# A nanobody on the helical face of a YCII-related domain

The surface covered by this nanobody is a largely helical patch on a YCII-related domain-containing protein from Actinomycetota. It mixes nonpolar side chains with a few groups able to form hydrogen bonds.

Target sequence: MKYLIMIQMNPSVRAMWEGLTDEQRAGGYQIHKDMVSRLEASGELVASESLSDVSLGKRLAVKDGVVTTTDGPFAEVKEYLAGFYLVDCENIDRAIEHAARLPEAELGLVEVRPVVELP

Starting nanobody: QWQLVESGGGLVQAGGSLRLSCTASGRTLSTAPVGWYRQTAGNEREWVAYILLSWLIEYADSVKGRFTISRDNAKNTVYLQMNSLKPEDTAVYYCAAGDEGAEERFKKGSDLSWGQGTPVTVSS

Here is the predicted structure of the unmutated complex.
């Protein structure tokens, strides 16, 4: 059964990450690399990606067939998606077991949700 | 800004253990560098331990392997578990918190918020 492990970010945690040394950040990134390796070894990894900072995102709207875009807000965003793992696990407890190893989990920034088919 | 309250100090015999607690109010500790200093009479405060995240922890050489720092974000509390205590660990222990910054800035002791201290006495 597929589950999405969502890794969130907020401005406060981003500021903390930006204040680390390159070596400290590399330690955090290595935890994520190890997660990918474990999921590949168990055959549970479907996909994983990191997203750019929200400032590089575009919002779009369509009006009368015309697409308009704006840059995302920086200062007022409370939480935004920073990355994800799509996993194929036996049950949600197994997906949570994986997600709990992530560095963002101790900050309350990890969510696990079952994937559903559109009706 | 920070209000830090230490507890858990006391008198213990050498080889014993104590657990210090530092509870914050006014702000959350979850993304702040937090740690412990100690001070003996007539000396400057010396850095003991630092935590920012569960994988970003450092200790003074004199306490490595004997002391463990941890954080409980739900209780807004940092702990110092002190095992195998020695008479030279006798000091007033202070909780300290910074706004942001690298471990090196915390260890210099500048720009920190301080608790009132909790005395620890280790008898021989």
């Amino acid at each position: 059964m597929k589950y999405l492990i969502m890794i969130q970010m907020n401005p406060s945690v981003r500021a903390m990450w930006e204040g680390l040394t390159d070596e400290q950040r590399a330690g955090g990134y290595q935890i994520h690399k190890d997660m990918v390796s474990r999921l590949e070894a168990s055959g549970e990894l479907v996909a994983s990606e990191s997203l750019s900072d929200v400032s590089l995102g575009k919002r779009l709207a369509v009006k009368d067939g015309v697409v308009t875009t704006t840059d995302g807000p920086f200062a007022e965003v409370k939480e935004y998606l920073a990355g994800f793992y799509l996993v194929d696990c036996e049950n949600i407890d197994r997906a949570i077991e994986h997600a709990a190893r992530l560095p963002e989990a101790e900050l309350g920034l990890v969510e696990v949700r079952p994937v559903v088919e559109l009706p | 800004q920070w209000q830090l309250v230490e507890s858990g100090g006391g008198l213990v015999q050498a080889g014993g253990s104590l657990r210090l607690s530092c509870t914050a109010s006014g702000r959350t500790l979850s993304t702040a560098p937090v740690g412990w200093y100690r001070q003996t009479a007539g000396n400057e405060r010396e850095w003991v331990a630092y935590i920012l995240l569960s994988w970003l922890i450092e200790y003074a050489d004199s306490v490595k392997g004997r002391f463990t720092i941890s954080r409980d974000n739900a209780k807004n509390t940092v702990y110092l578990q002190m095992n195998s205590l020695k008479p030279e660990d006798t000091a007033v222990y202070y909780c300290a918190a910074g706004d942001e910054g690298a471990e090196e800035r915390f260890k210099k002791g500048s720009d920190l918020s301080w608790g009132q201290g909790t005395p620890v006495t280790v008898s021989s």

Numbering is sequential along each chain and follows no antibody scheme. All structures and changes in binding come from computation, not measurement.

At the start, the binder's CDR2 loop supplies most of the interface, lying across target residues that include Met16, Trp17, Gln24 and Glu106. Each round makes replacements in the working design, the best so far, and is compared with it.

## The CDR2 loop and its surroundings

In round 1, Leu53Val/Leu56Trp reduces predicted binding. Within CDR2, Leu53 rests against target Met16, Glu106 and Leu107, and Leu56 against target Leu20 and Gln24. Shortening one and enlarging the other may spoil the fit, but the variant cannot be placed reliably, so its contacts are unknown.

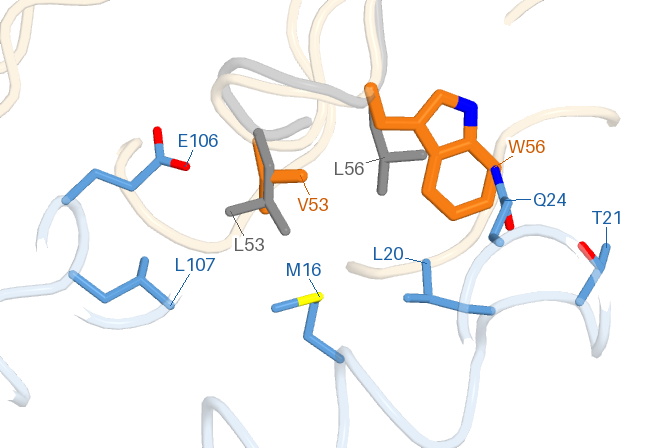
Leu53Val/Leu56Trp overlaid on the earlier pose near target Met16, Leu20, Gln24 and Leu107, with old side chains gray, new ones orange and target residues blue. Only one of the repeated predictions is pictured each time, with dashes for its possible hydrogen bonds; some don't hold up in repeat predictions, and the text doesn't count them.

Round 2 brings Trp55Arg/Leu56Arg, and predicted affinity is lower. The ring of binder Trp55 lies against target Trp17, Gly27, Gly28, Ile31 and Pro103. No dependable arrangement emerges for the arginines, whose charges probably suit this mostly nonpolar area poorly.

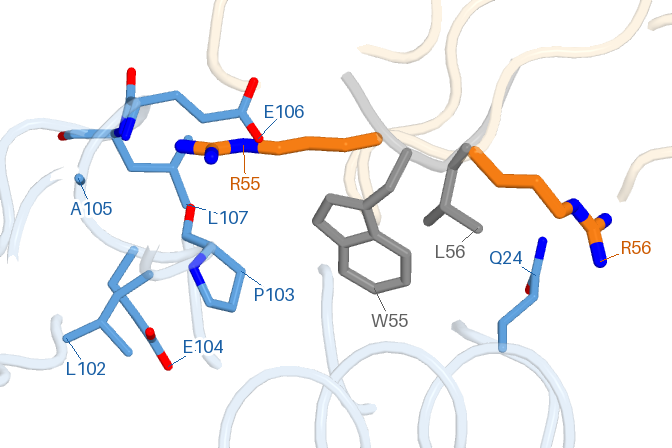
Trp55Arg/Leu56Arg overlaid on the earlier pose near target Gln24, Pro103 and Glu106.

Leu29Ile/Phe106Met, in round 3, underperforms in silico. Neither binder Leu29 in CDR1 nor Phe106 in CDR3 touches the target consistently, and the variant's placement is uncertain. The contacts do not explain this result.

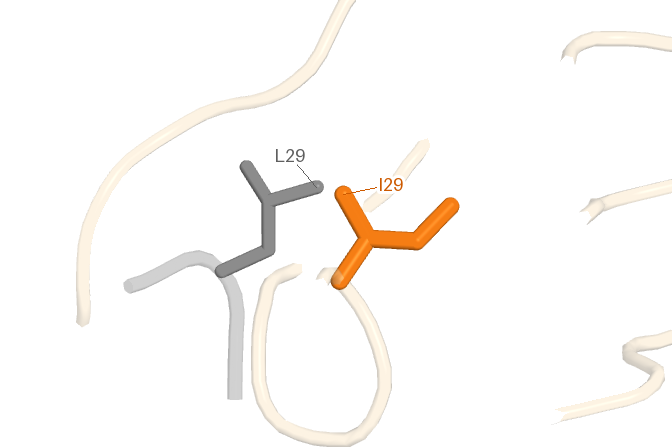
Leu29Ile, with no target residue near enough to draw.

Round 4's Leu53Gly/Leu56Val is expected to hurt binding. Glycine removes the side chain that meets target Met16 and Leu107, while valine has less reach toward target Leu20. Lost packing or a looser loop could be responsible, though the new complex remains unresolved.

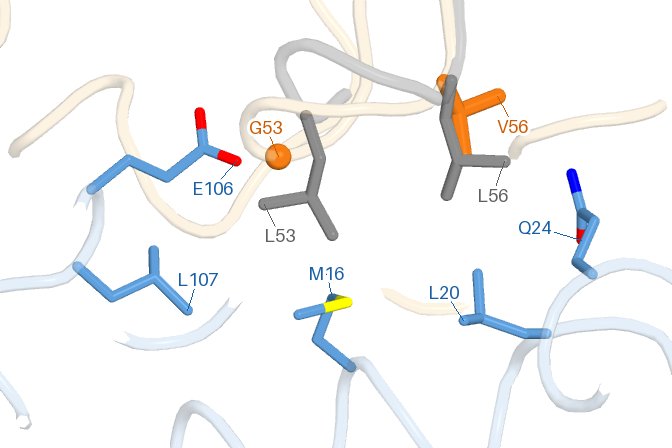
Leu53Gly/Leu56Val overlaid on the earlier pose near target Met16, Leu20 and Leu107.

## CDR1 and CDR2 around target Met16

In round 5, Thr31Met/Leu53Arg is predicted to be damaging. Thr31 in CDR1 hydrogen-bonds to target Ser12 and lies against target Val13 and Met16. Methionine lacks its hydroxyl, and arginine puts a charge where leucine packed. Either might matter, as there is no trustworthy model to separate them.

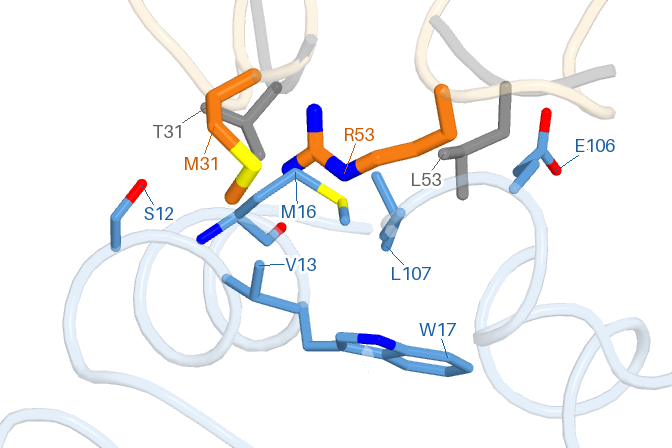
Thr31Met/Leu53Arg overlaid on the earlier pose near target Ser12, Met16 and Glu106.

Predicted binding also falls with Leu53Asn/Leu56Thr in round 6. Smaller polar residues replace the leucines covering target Met16, Leu20 and Leu107, and the binder's position becomes unclear. Every variant at these two positions is consistent with a preference for leucine's size and nonpolar character, although none changes either alone.

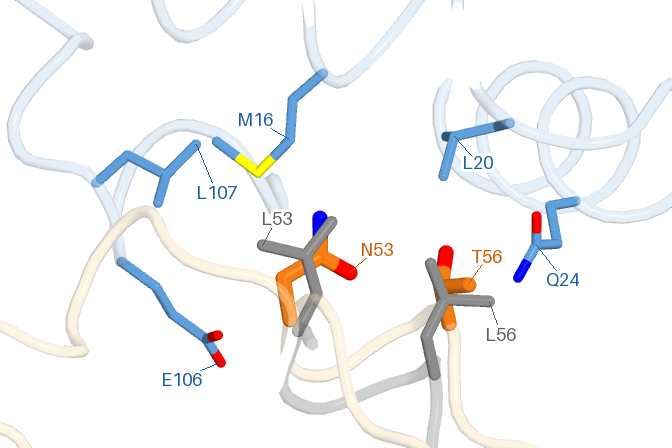
Leu53Asn/Leu56Thr beside target Met16, Leu20, Gln24 and Leu107.

Round 7, Thr31Tyr/Leu52Val, gives lower predicted affinity. Both original binder residues touch target Met16. A bulky ring could crowd that spot and valine could fall short of it, but the modelled geometry is too uncertain to tell.

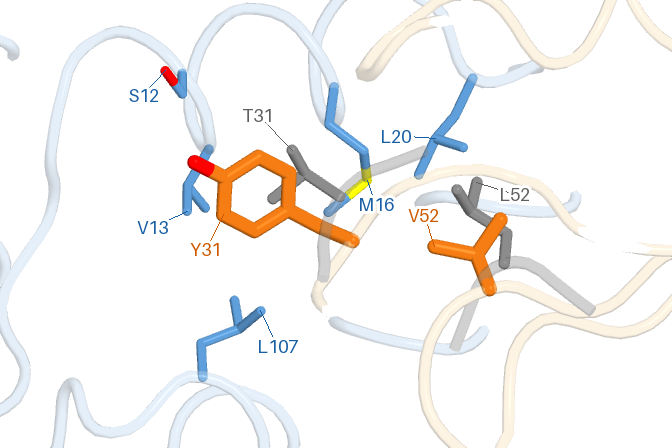
Thr31Tyr/Leu52Val beside target Ser12, Val13 and Met16.

## CDR3 and CDR2 along the helical surface

Glu100Pro/Arg105Leu underperforms in silico in round 8. In CDR3, Glu100 only grazes target Ala15, and Arg105 has no lasting contact. The variant finds no clear placement, and such sparse contacts offer little explanation, although proline may restrict the loop's shape.

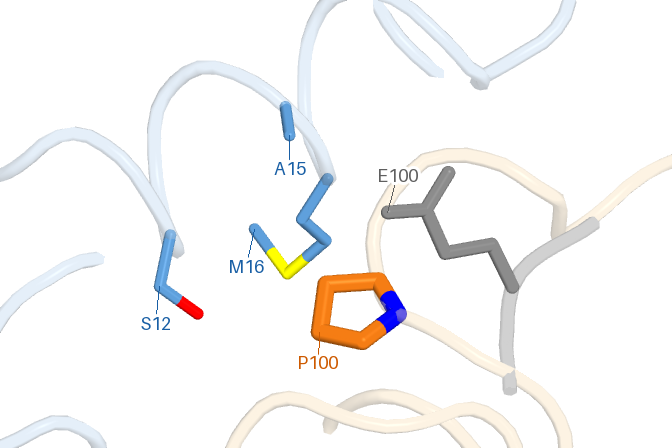
Glu100Pro beside target Ser12, Ala15 and Met16.

With Trp55Lys/Leu56Val in round 9, predicted binding is reduced, so the starting sequence remains the working design. Lysine, like arginine, is probably a poor substitute for a broad ring against target Trp17 and Ile31. Valine may also give up packing on target Leu20, though neither new residue can be located with confidence.

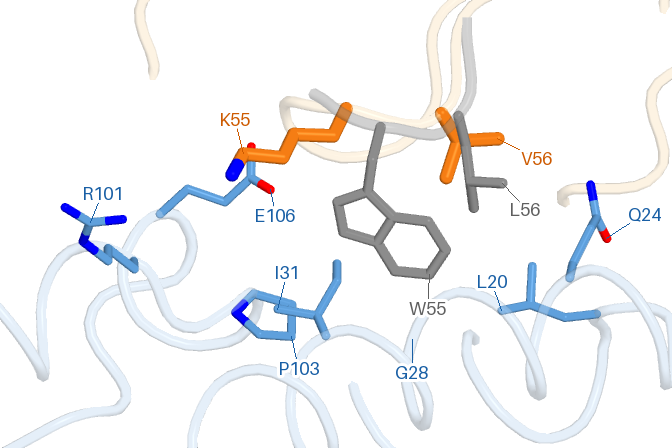
Trp55Lys/Leu56Val overlaid on the earlier pose near target Leu20, Ile31 and Pro103.

With Glu100Ile/Glu104Gly in round 10, predicted binding is improved, and both replacements enter the working design. Ile100 settles against target Met16, whereas the glutamate merely brushed target Ala15. Binder position 104 makes no steady contact before or after.

The binder also shifts. Its Trp55 gains a hydrogen bond to the backbone of target Pro103, and its Glu58 gains one to target Gln24. Binder Thr31 leaves target Ser12 and Val13 for Leu107, and binder Leu53 loses target Met16. Pairing isoleucine with a nonpolar methionine plausibly helps, but its effect cannot be separated from the glycine's.

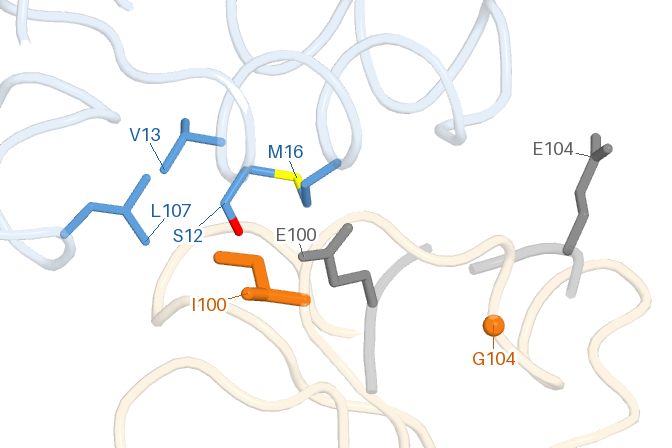
Glu100Ile/Glu104Gly near target Ser12, Val13 and Met16, with the old binder overlaid on the new pose.

Round 11's Leu52Asp/Lys107Gly is predicted to be severely damaging. Binder Leu52 leans on target Met16, while Lys107 in CDR3 has no persistent partner. A carboxylate beside methionine would be costly to bury, and glycine might loosen CDR3, but no reliable complex supports either explanation.

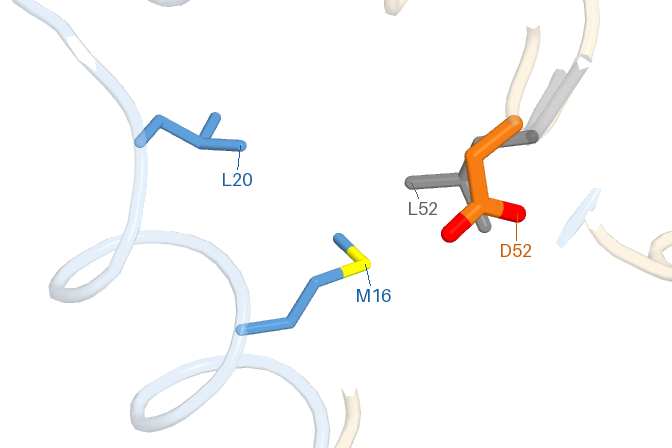
Leu52Asp beside target Met16 and Leu20.

## Hydrogen-bonding positions and their neighbours

In round 12, Glu58Tyr/Gly101His lowers predicted affinity. Tyr58 in CDR2 preserves the hydrogen bond to target Gln24, and His101 in CDR3 skims target Gly19 where glycine skimmed Ala15 and Met16. As the binder moves, its Leu53 regains target Met16, its Thr31 loses target Leu107, and its Trp55 switches its hydrogen bond from the target backbone at Pro103 to that at Gln24. Keeping a local bond apparently does not guarantee an equally good overall fit.

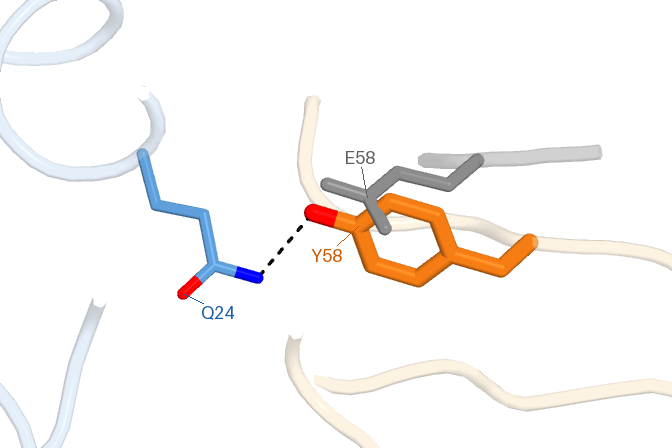
Glu58Tyr beside target Gln24.

In round 13, Thr31Asn/Glu103Val gives much higher predicted affinity, and both replacements are carried forward. Asn31 keeps threonine's packing against target Leu107 and adds a hydrogen bond to that residue's backbone. Val103 in CDR3 meets target Met16, where the glutamate had no stable contact. Elsewhere, binder Tyr50 gains a hydrogen bond to target Gln24, and binder Trp55 loses touch with target Gly27. The gain may come from an amide that reaches the backbone, from more nonpolar cover over the methionine, or from both.

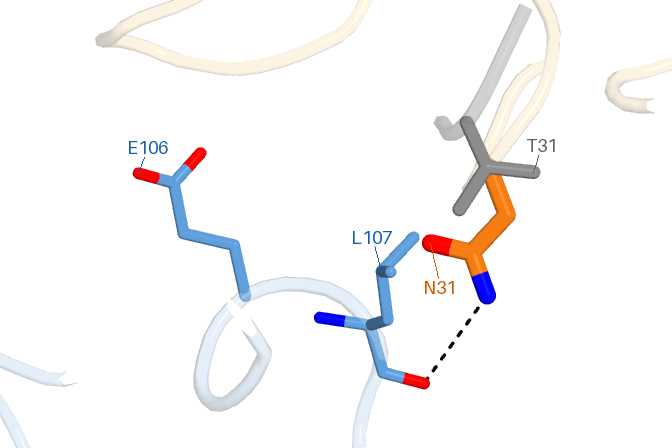
Thr31Asn beside target Glu106 and Leu107.

Ser30Arg/Gly101Glu, in round 14, leaves predicted binding essentially unchanged and is not adopted. Position 30 in CDR1 has no regular partner in either form. Binder Gly101 lightly touches target Ser12, Ala15 and Met16, whereas Glu101 packs against the first two and hydrogen-bonds to the serine. The cost of stripping water from a charged group may offset these added contacts.

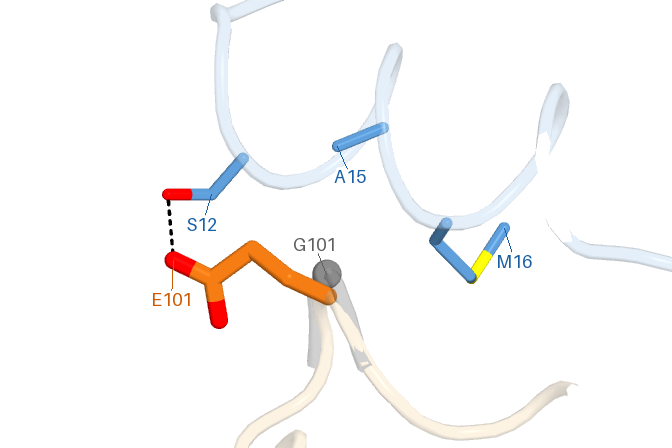
Gly101Glu beside target Ser12, Ala15 and Met16.

Round 15 brings Tyr50Asn/Trp55Ile, which greatly reduces predicted binding. Asparagine may be too short to keep tyrosine's bond to target Gln24. Isoleucine lacks both the flat ring that spans target Trp17, Gly28, Ile31 and Pro103 and a side-chain hydrogen-bond donor. Either loss could contribute, and the variant has no well-defined position on the target.

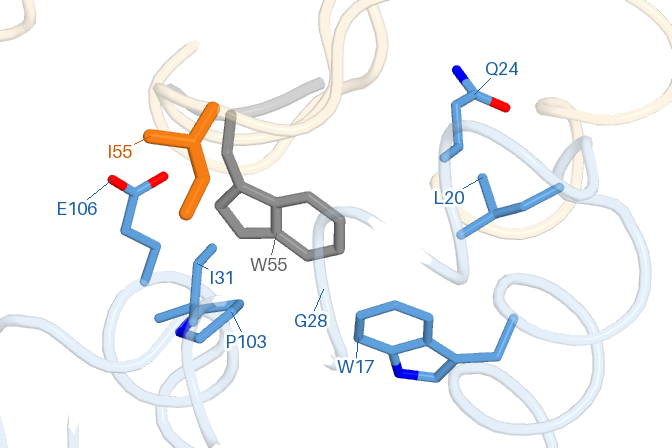
Trp55Ile beside target Trp17, Gly28, Ile31 and Pro103.

## The interface as a whole

The best design carries Thr31Asn/Glu100Ile/Glu103Val/Glu104Gly. It far outperforms the starting nanobody in silico, although its interface is predicted with only moderate confidence.

Final sequence: QWQLVESGGGLVQAGGSLRLSCTASGRTLSNAPVGWYRQTAGNEREWVAYILLSWLIEYADSVKGRFTISRDNAKNTVYLQMNSLKPEDTAVYYCAAGDIGAVGRFKKGSDLSWGQGTPVTVSS

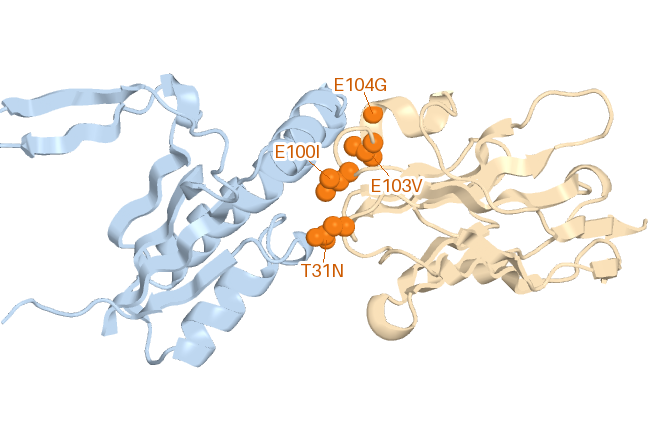
The final complex, with the target pale blue, the binder pale orange and side chains that differ from the start as orange spheres.

The predictions favor a nonpolar core in the binder's CDR2. Trp55 covers the patch around target Trp17 and Ile31, while leucines at 52, 53 and 56 meet target Met16, Leu107 and Leu20, respectively. They also favor branched nonpolar side chains at CDR3 positions 100 and 103, both against target Met16.

Hydrogen bonds complete the modelled interface: binder Asn31 to the backbone of target Leu107, binder Trp55 to the backbone of target Pro103, binder Tyr50 and Glu58 to target Gln24, and binder Ser54, never varied, to target Glu106.

Because the replacements come in pairs, preferences at single positions remain inferences. Within that limit, the predictions argue against removing the binder's Trp55 ring, against making its CDR2 leucines smaller, bulkier, polar or charged, and against assuming that an extra hydrogen bond will always help.